The target was the epsilon chain of bacterial ATP synthase, a small subunit of the enzyme that makes most of the cell's ATP. The binding site lay across several beta strands and their adjoining loops, a largely nonpolar surface with acidic residues at its edges.

Target sequence: MNTFTLKITACDRVFYEGECVYLSFPGVDGSLGVMAHHQPMATAVENGEIKFRLPDGEERHVIVSDGMMNVENNRVDILAFSAERPDEIDIKAAERELEIAREQLQQKQSLIEYNLSSASMARAMARLSGARRLKSDDPL

Starting binder, a 67-residue minibinder: SIDKDHLKEFLKSMIKIFKSVKKHGSDIESIKKLFKSILRVIKKMLKKEGIDDEEIFKLIDKVEKLL

A model of the two together, with the target as the first chain:
Amino acid sequence: MNTFTLKITACDRVFYEGECVYLSFPGVDGSLGVMAHHQPMATAVENGEIKFRLPDGEERHVIVSDGMMNVENNRVDILAFSAERPDEIDIKAAERELEIAREQLQQKQSLIEYNLSSASMARAMARLSGARRLKSDDPL
Amino acid sequence: SIDKDHLKEFLKSMIKIFKSVKKHGSDIESIKKLFKSILRVIKKMLKKEGIDDEEIFKLIDKVEKLL
Repeated sequence: MNTFTLKITACDRVFYEGECVYLSFPGVDGSLGVMAHHQPMATAVENGEIKFRLPDGEERHVIVSDGMMNVENNRVDILAFSAERPDEIDIKAAERELEIAREQLQQKQSLIEYNLSSASMARAMARLSGARRLKSDDPL
Repeated sequence: SIDKDHLKEFLKSMIKIFKSVKKHGSDIESIKKLFKSILRVIKKMLKKEGIDDEEIFKLIDKVEKLL
């Protein structure tokens, strides 16, 4: 079985460390994949969803903020400011929607403005639209 | 709340990986900008929480010197 060692580390915890057979991540130009014995590489990881598959066939998902990935010596290291399971983000999204409703009673605020400025924005975007095609609907 | 021991390990990982990036990376300038952004957020968090751990700031300084 062709595996590599994967470690995903957020600022507050190690999210995952173990064997992996396949990983996809949001790169600058779109979703990219990594398999075992990939050539050395270092690249930015955009806000969004990382999917990775374990040797037993289980597929896992993590929502990351801005980060980077290093591939070397059959090891993949990902550093991001935040990394959360999708279900963790669902709970936080519900809590935020409740908080937004409370603020709307007090003042009118755009949900778009609320969502643009934080690491929680990357989590919300990945949840709602599967990356929203990374703003690719803008004409070049 | 911030786990100081984990933050130290995160900063050590930034140092280790950035050294590898210098050997193998094809987009070092983008990664430098990203690391600077992460350090700015970390410094803001440390100031807001009133954390003045000397080892943490030494590690931040080491990352900055690599950039």

The binder laid two helices over this site. The first ran from the target's C11 past L79 toward E72, while the second covered T43, D66, M68 and F81. All structures and effects described here were computed from predicted complexes, and none was measured.

The first design combined H6K, in the first helix, with I42M, in the second, and was predicted to be detrimental to binding relative to the starting binder. H6 had formed hydrogen bonds to the target backbone at A10, C11 and R13, whereas lysine only rested against the target's D12. Methionine at binder position 42 also loosened the contact with the target's C11. Either loss could have mattered, and the starting binder remained the current lead.

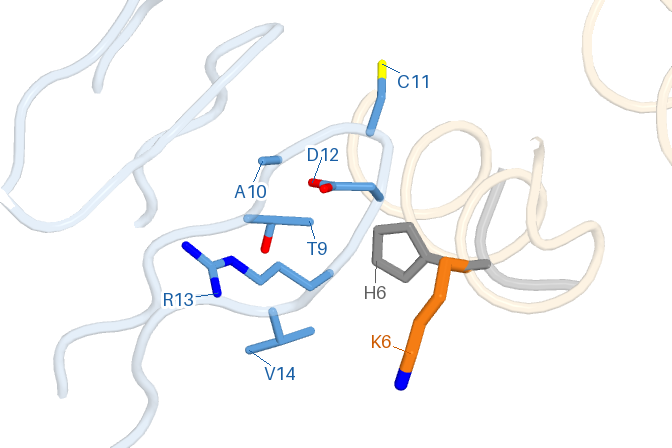
H6K beside target residues T9 to V14, with the old side chain in gray, the new one in orange and the target's residues in blue. These views use one predicted model apiece and draw its polar contacts as dashes; the text follows the consensus of the predictions, so the two can differ.

The S26T variant was compared with the current lead, and its predicted binding was equivalent. This position, in the loop between the binder's helices, only grazed the target's A42 as either serine or threonine, so the added methyl group apparently found little to do. The mutation was not kept.

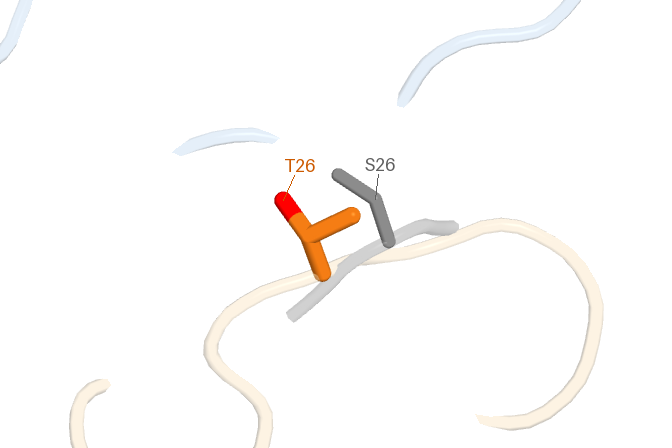
S26T, with no target residue close enough to be drawn.

Following V41K, the binder was predicted to bind much more tightly. Valine, in the second helix, had touched the target's F81. Lysine preserved that contact and also formed a salt bridge with the target's D66. Its hydrocarbon stem can lie against an aromatic ring while its charged tip reaches an acid, which probably explained the gain. Elsewhere, binder H24 and S26 gained hydrogen bonds to the target's N70 and A42 backbone, respectively, while binder M45 left F81. This design became the current lead.

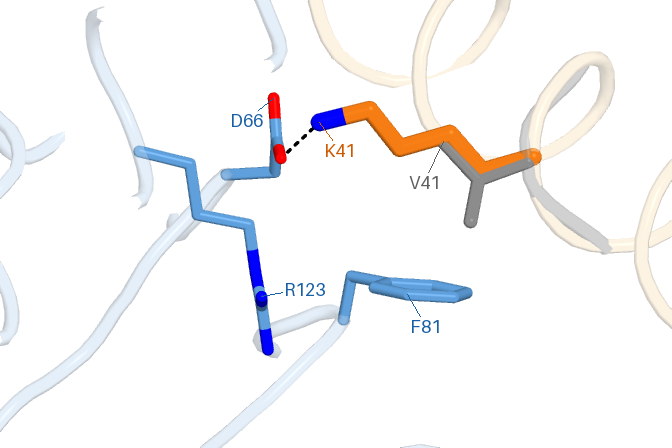
V41K with target residues D66, F81 and R123, the old binder laid onto the new pose.

Judged against the current lead, I17M conferred no real change in predicted binding. Isoleucine in the first helix had sat against the target's M68, N70, D77 and L79, and methionine kept these neighbors while adding M69. Binder S20 and H24 lost hydrogen bonds to the target's E72 and N70, respectively. Either nonpolar side chain seemed adequate here, and I17 stayed.

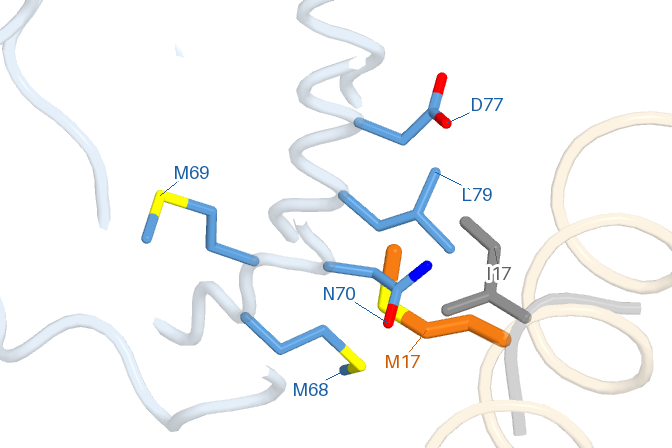
I17M among target residues M68, M69, N70, D77 and L79.

With S20I, the binder was expected to bind about as tightly as the current lead. Serine, a turn further along the first helix, had donated a hydrogen bond to the target's E72. Isoleucine could not do so and only brushed E72 and N70. That bond therefore appeared dispensable, perhaps because water competes well for polar groups at the rim of an interface. The lead was unchanged.

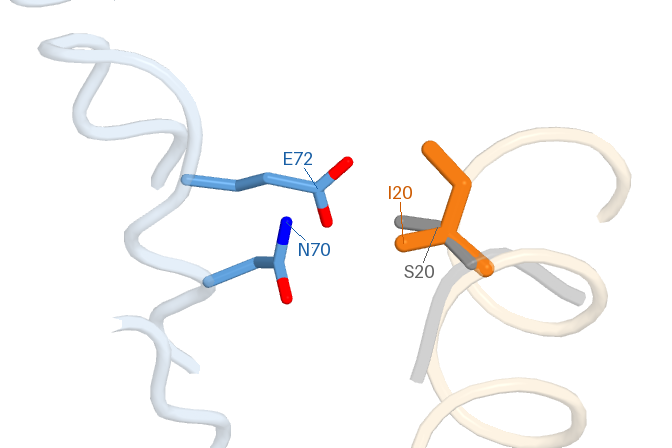
S20I near target residues N70 and E72.

Together, F10V and I31V were likely to be strongly detrimental to binding, according to the prediction. The ring of F10, in the first helix, had covered the target's T9, A10, C11, L79 and A80, but valine reached only C11. In the second helix, shortening I31 preserved contact with the target's M68 but gave up T43. Both mutations removed nonpolar bulk, a plausible cause of the decline, though their shares could not be separated. Both were discarded.

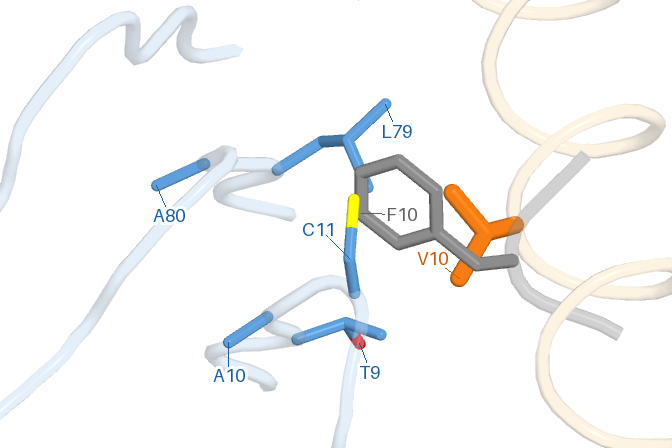
F10V with target residues T9, A10, C11, L79 and A80.

A design pairing F10V with S26W was compared with the current lead, and its predicted binding was far worse. Valine again made little contact with the patch that phenylalanine had covered. Tryptophan in the binder's loop lost serine's hydrogen bond to the backbone of the target's A42. The whole binder shifted, and new salt bridges, including one from binder K16 to target D77, did not compensate. The repeated F10V cast suspicion on the missing ring without isolating it, and the lead stood.

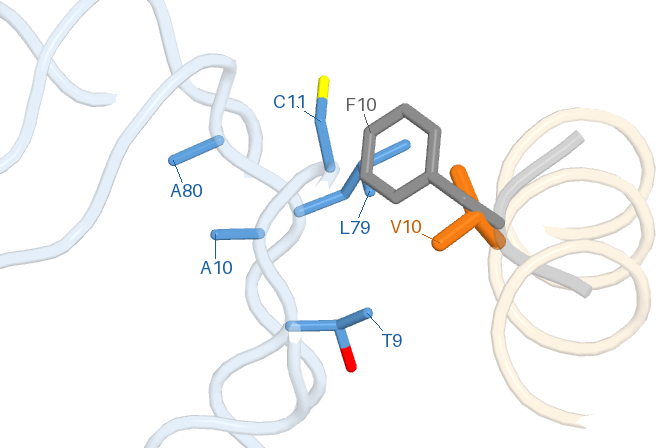
F10V beside target residues T9, A10, C11, L79 and A80.

Following I31T alone, the binder was predicted to bind less tightly. Threonine still touched the target's M68 but, like valine before it, no longer reached T43. It is both shorter and more polar than isoleucine, which suggested that this position needed enough hydrocarbon to span the two target residues. I31 was retained.

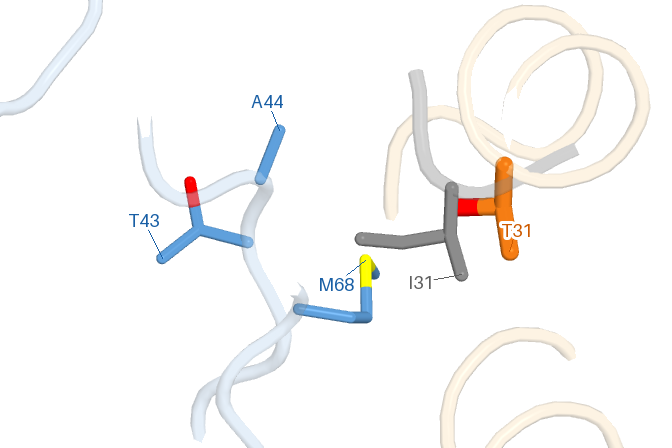
I31T with target residues T43, A44 and M68.

Judged against the current lead, I38A conferred diminished binding in the prediction. Isoleucine in the second helix had rested on the target's D66 and F81, whereas alanine scarcely reached F81. Trimming the side chain to a methyl group probably left a gap beside the aromatic ring and the lysine at binder position 41. I38 was retained too.

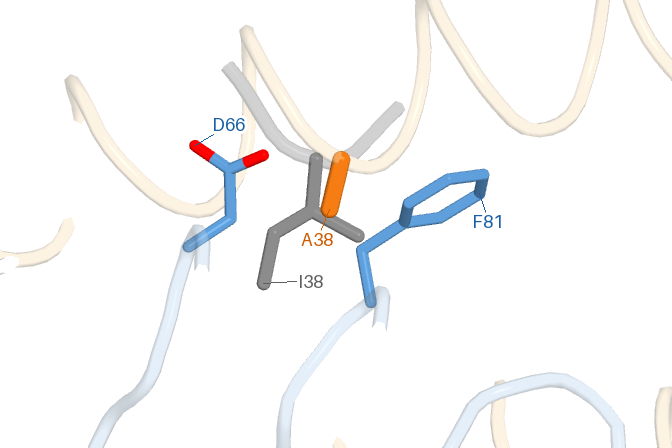
I38A next to target residues D66 and F81.

With H6L, the binder was expected to bind just about as tightly. Leucine gave up histidine's hydrogen bonds to the target backbone at A10, C11 and R13 and touched only D12. The contacts did not explain why so much could be lost at so little cost. The result did caution against blaming those same bonds for the earlier decline with H6K and I42M. The lead kept H6.

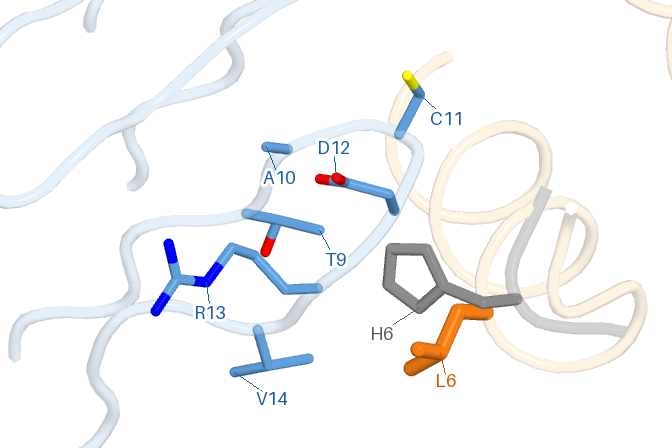
H6L alongside target residues T9 to V14.

The combination of F10E and S26I was predicted to be highly detrimental to binding, and the binder could not be placed reliably on the target. New contacts therefore could not be read. Glutamate would put a charge on the largely nonpolar patch around the target's L79, and isoleucine lacks the hydroxyl that serine could offer the backbone of the target's A42, but these were only possible explanations. Neither mutation was kept.

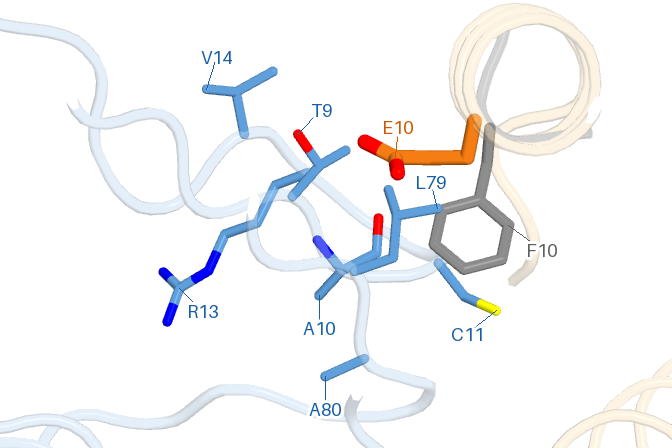
F10E with target residues T9, A10, C11, R13, V14, L79 and A80, the variant laid onto the earlier design's pose.

The variant carrying F10Y and S37R was compared with the current lead, and its predicted binding was better. Tyrosine preserved the ring's contacts and added a hydrogen bond to the backbone of the target's A80. In the second helix, serine had hardly reached the target's D66, but arginine lay against it and formed a salt bridge, joining binder K41. Both changes made chemical sense, and neither could be credited alone. This design, which also carried V41K, became the current lead.

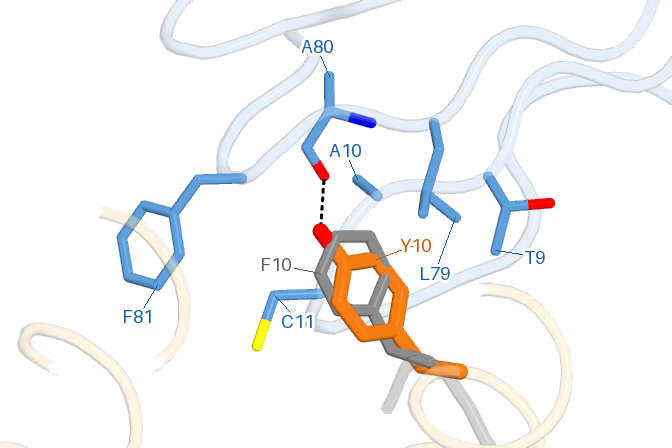
F10Y among target residues T9, A10, C11, L79, A80 and F81.

Following L34A, the binder was predicted to bind as tightly as the new lead. Leucine in the second helix had covered the target's D66, G67 and M68, while alanine only skimmed the last two. Small gains elsewhere, such as binder H24 meeting the target's M41 and A42, may have offset the loss. Unlike I38, this side chain could be trimmed without evident penalty, although the lead kept it.

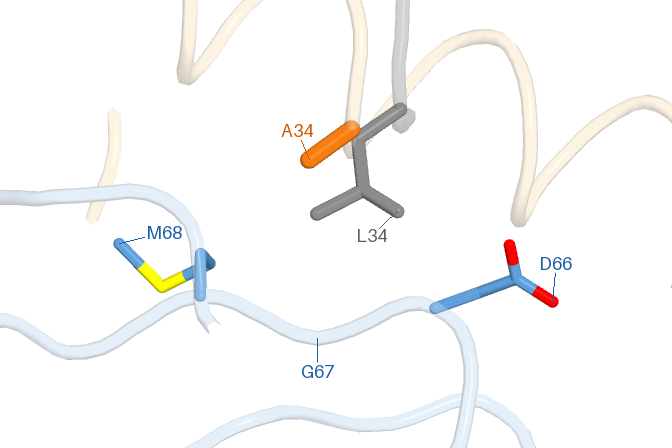
L34A over target residues D66, G67 and M68.

Judged against the current lead, H24L conferred essentially no change in modelled binding. Histidine, at the end of the first helix, had touched the target's P40 and formed a hydrogen bond with E72. Leucine stayed on P40 and exchanged the polar contact for a nonpolar one with the target's M41. The exchange was not adopted.

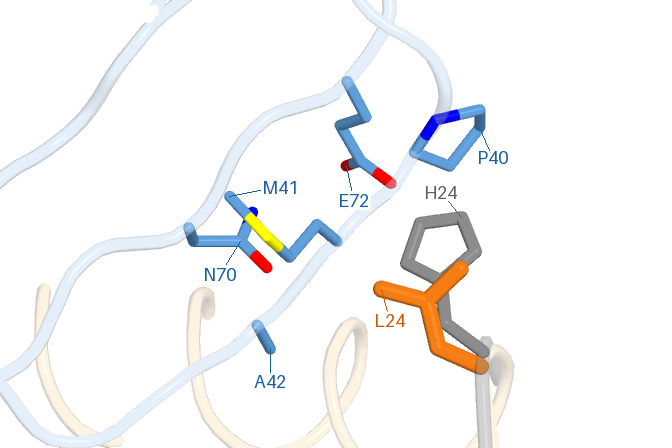
H24L near target residues P40, M41, A42, N70 and E72.

With H24G, the binder was again expected to bind about as tightly. Glycine has no side chain and made no lasting contact with the target. Since histidine, leucine and glycine all fared alike, binder position 24 probably contributed little, and leucine's new contact had not been needed to make up for the lost bond. H24 stayed in the lead.

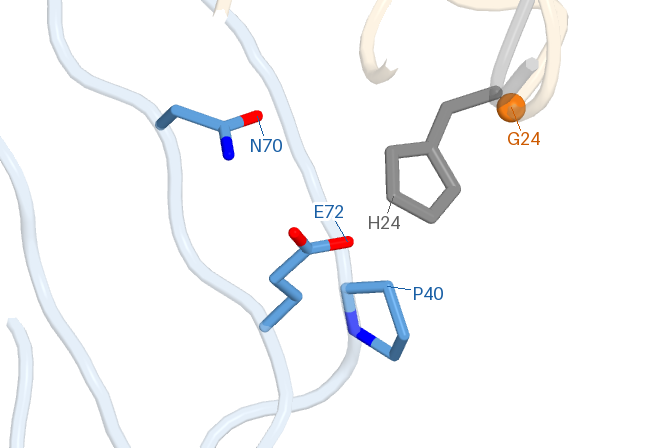
H24G with target residues P40, N70 and E72.

Y10W together with K41S was predicted to be severely detrimental to binding. Tryptophan covered the same target residues as tyrosine, but its backbone hydrogen bond went to T9 instead of A80. Serine still touched the target's F81 but could not form the salt bridge with D66. That loss fitted the large benefit seen when lysine was introduced, although the bulkier ring may also have contributed. The lead was unchanged.

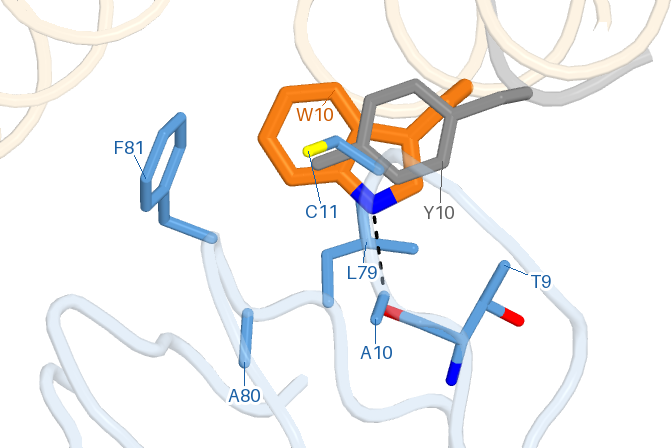
Y10W among target residues T9, A10, C11, L79, A80 and F81.

The variant with Y10H and I31K was compared with the current lead, and its predicted binding was far worse. The smaller, more polar histidine ring lost the target's A80 and bonded to the A10 backbone instead. Lysine at binder position 31 kept the target's T43 and M68, lost A44 and gained a hydrogen bond to the A42 backbone. New hydrogen bonds evidently did not make up for putting polar groups on mostly nonpolar surfaces, though the responsible mutation could not be singled out. Both were discarded.

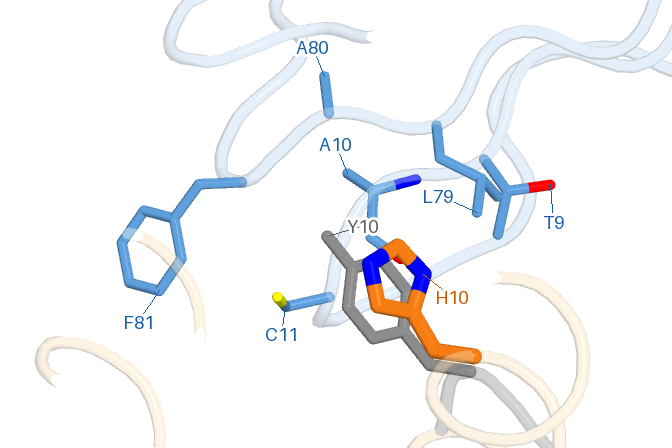
Y10H with target residues T9, A10, C11, L79, A80 and F81.

The best design overall carried F10Y, S37R and V41K. It was predicted to bind far better than the starting binder, and its interface was modelled with confidence.

Final sequence: SIDKDHLKEYLKSMIKIFKSVKKHGSDIESIKKLFKRILRKIKKMLKKEGIDDEEIFKLIDKVEKLL

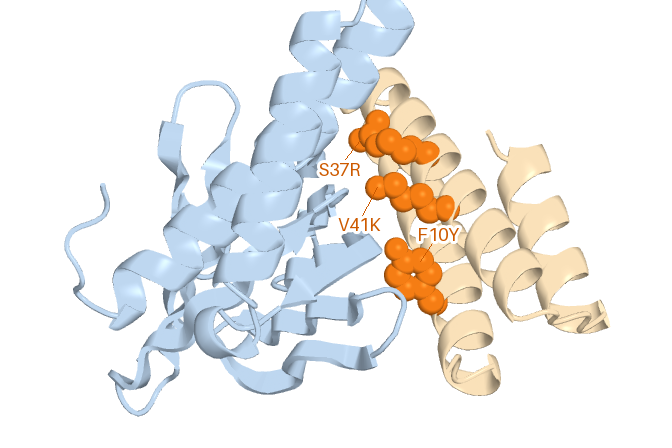
The whole final complex, with the target in pale blue, the binder in pale orange and the side chains that differ from the start as orange spheres.

Against this target, the predictions favored long, positively charged side chains facing its D66. The clearest case was lysine at binder position 41, which also lay against the target's F81, while arginine at position 37 had support only alongside F10Y. They also favored isoleucine at binder position 31, over the target's T43 and M68, and at position 38, beside F81. At binder position 10 they favored phenylalanine or tyrosine on the patch from the target's T9 to C11 and L79 to A80. Every other residue tried there fared badly, though always with a second mutation.

Binder position 17 accepted either isoleucine or methionine, and positions 6, 20, 24, 26 and 34 each tolerated at least one substitution with little predicted effect. The changes to avoid, on these predictions, were shrinking the side chains at positions 10, 31 and 38, replacing those at 10 and 31 with strongly polar or charged ones, and giving up the lysine that paired with the target's D66.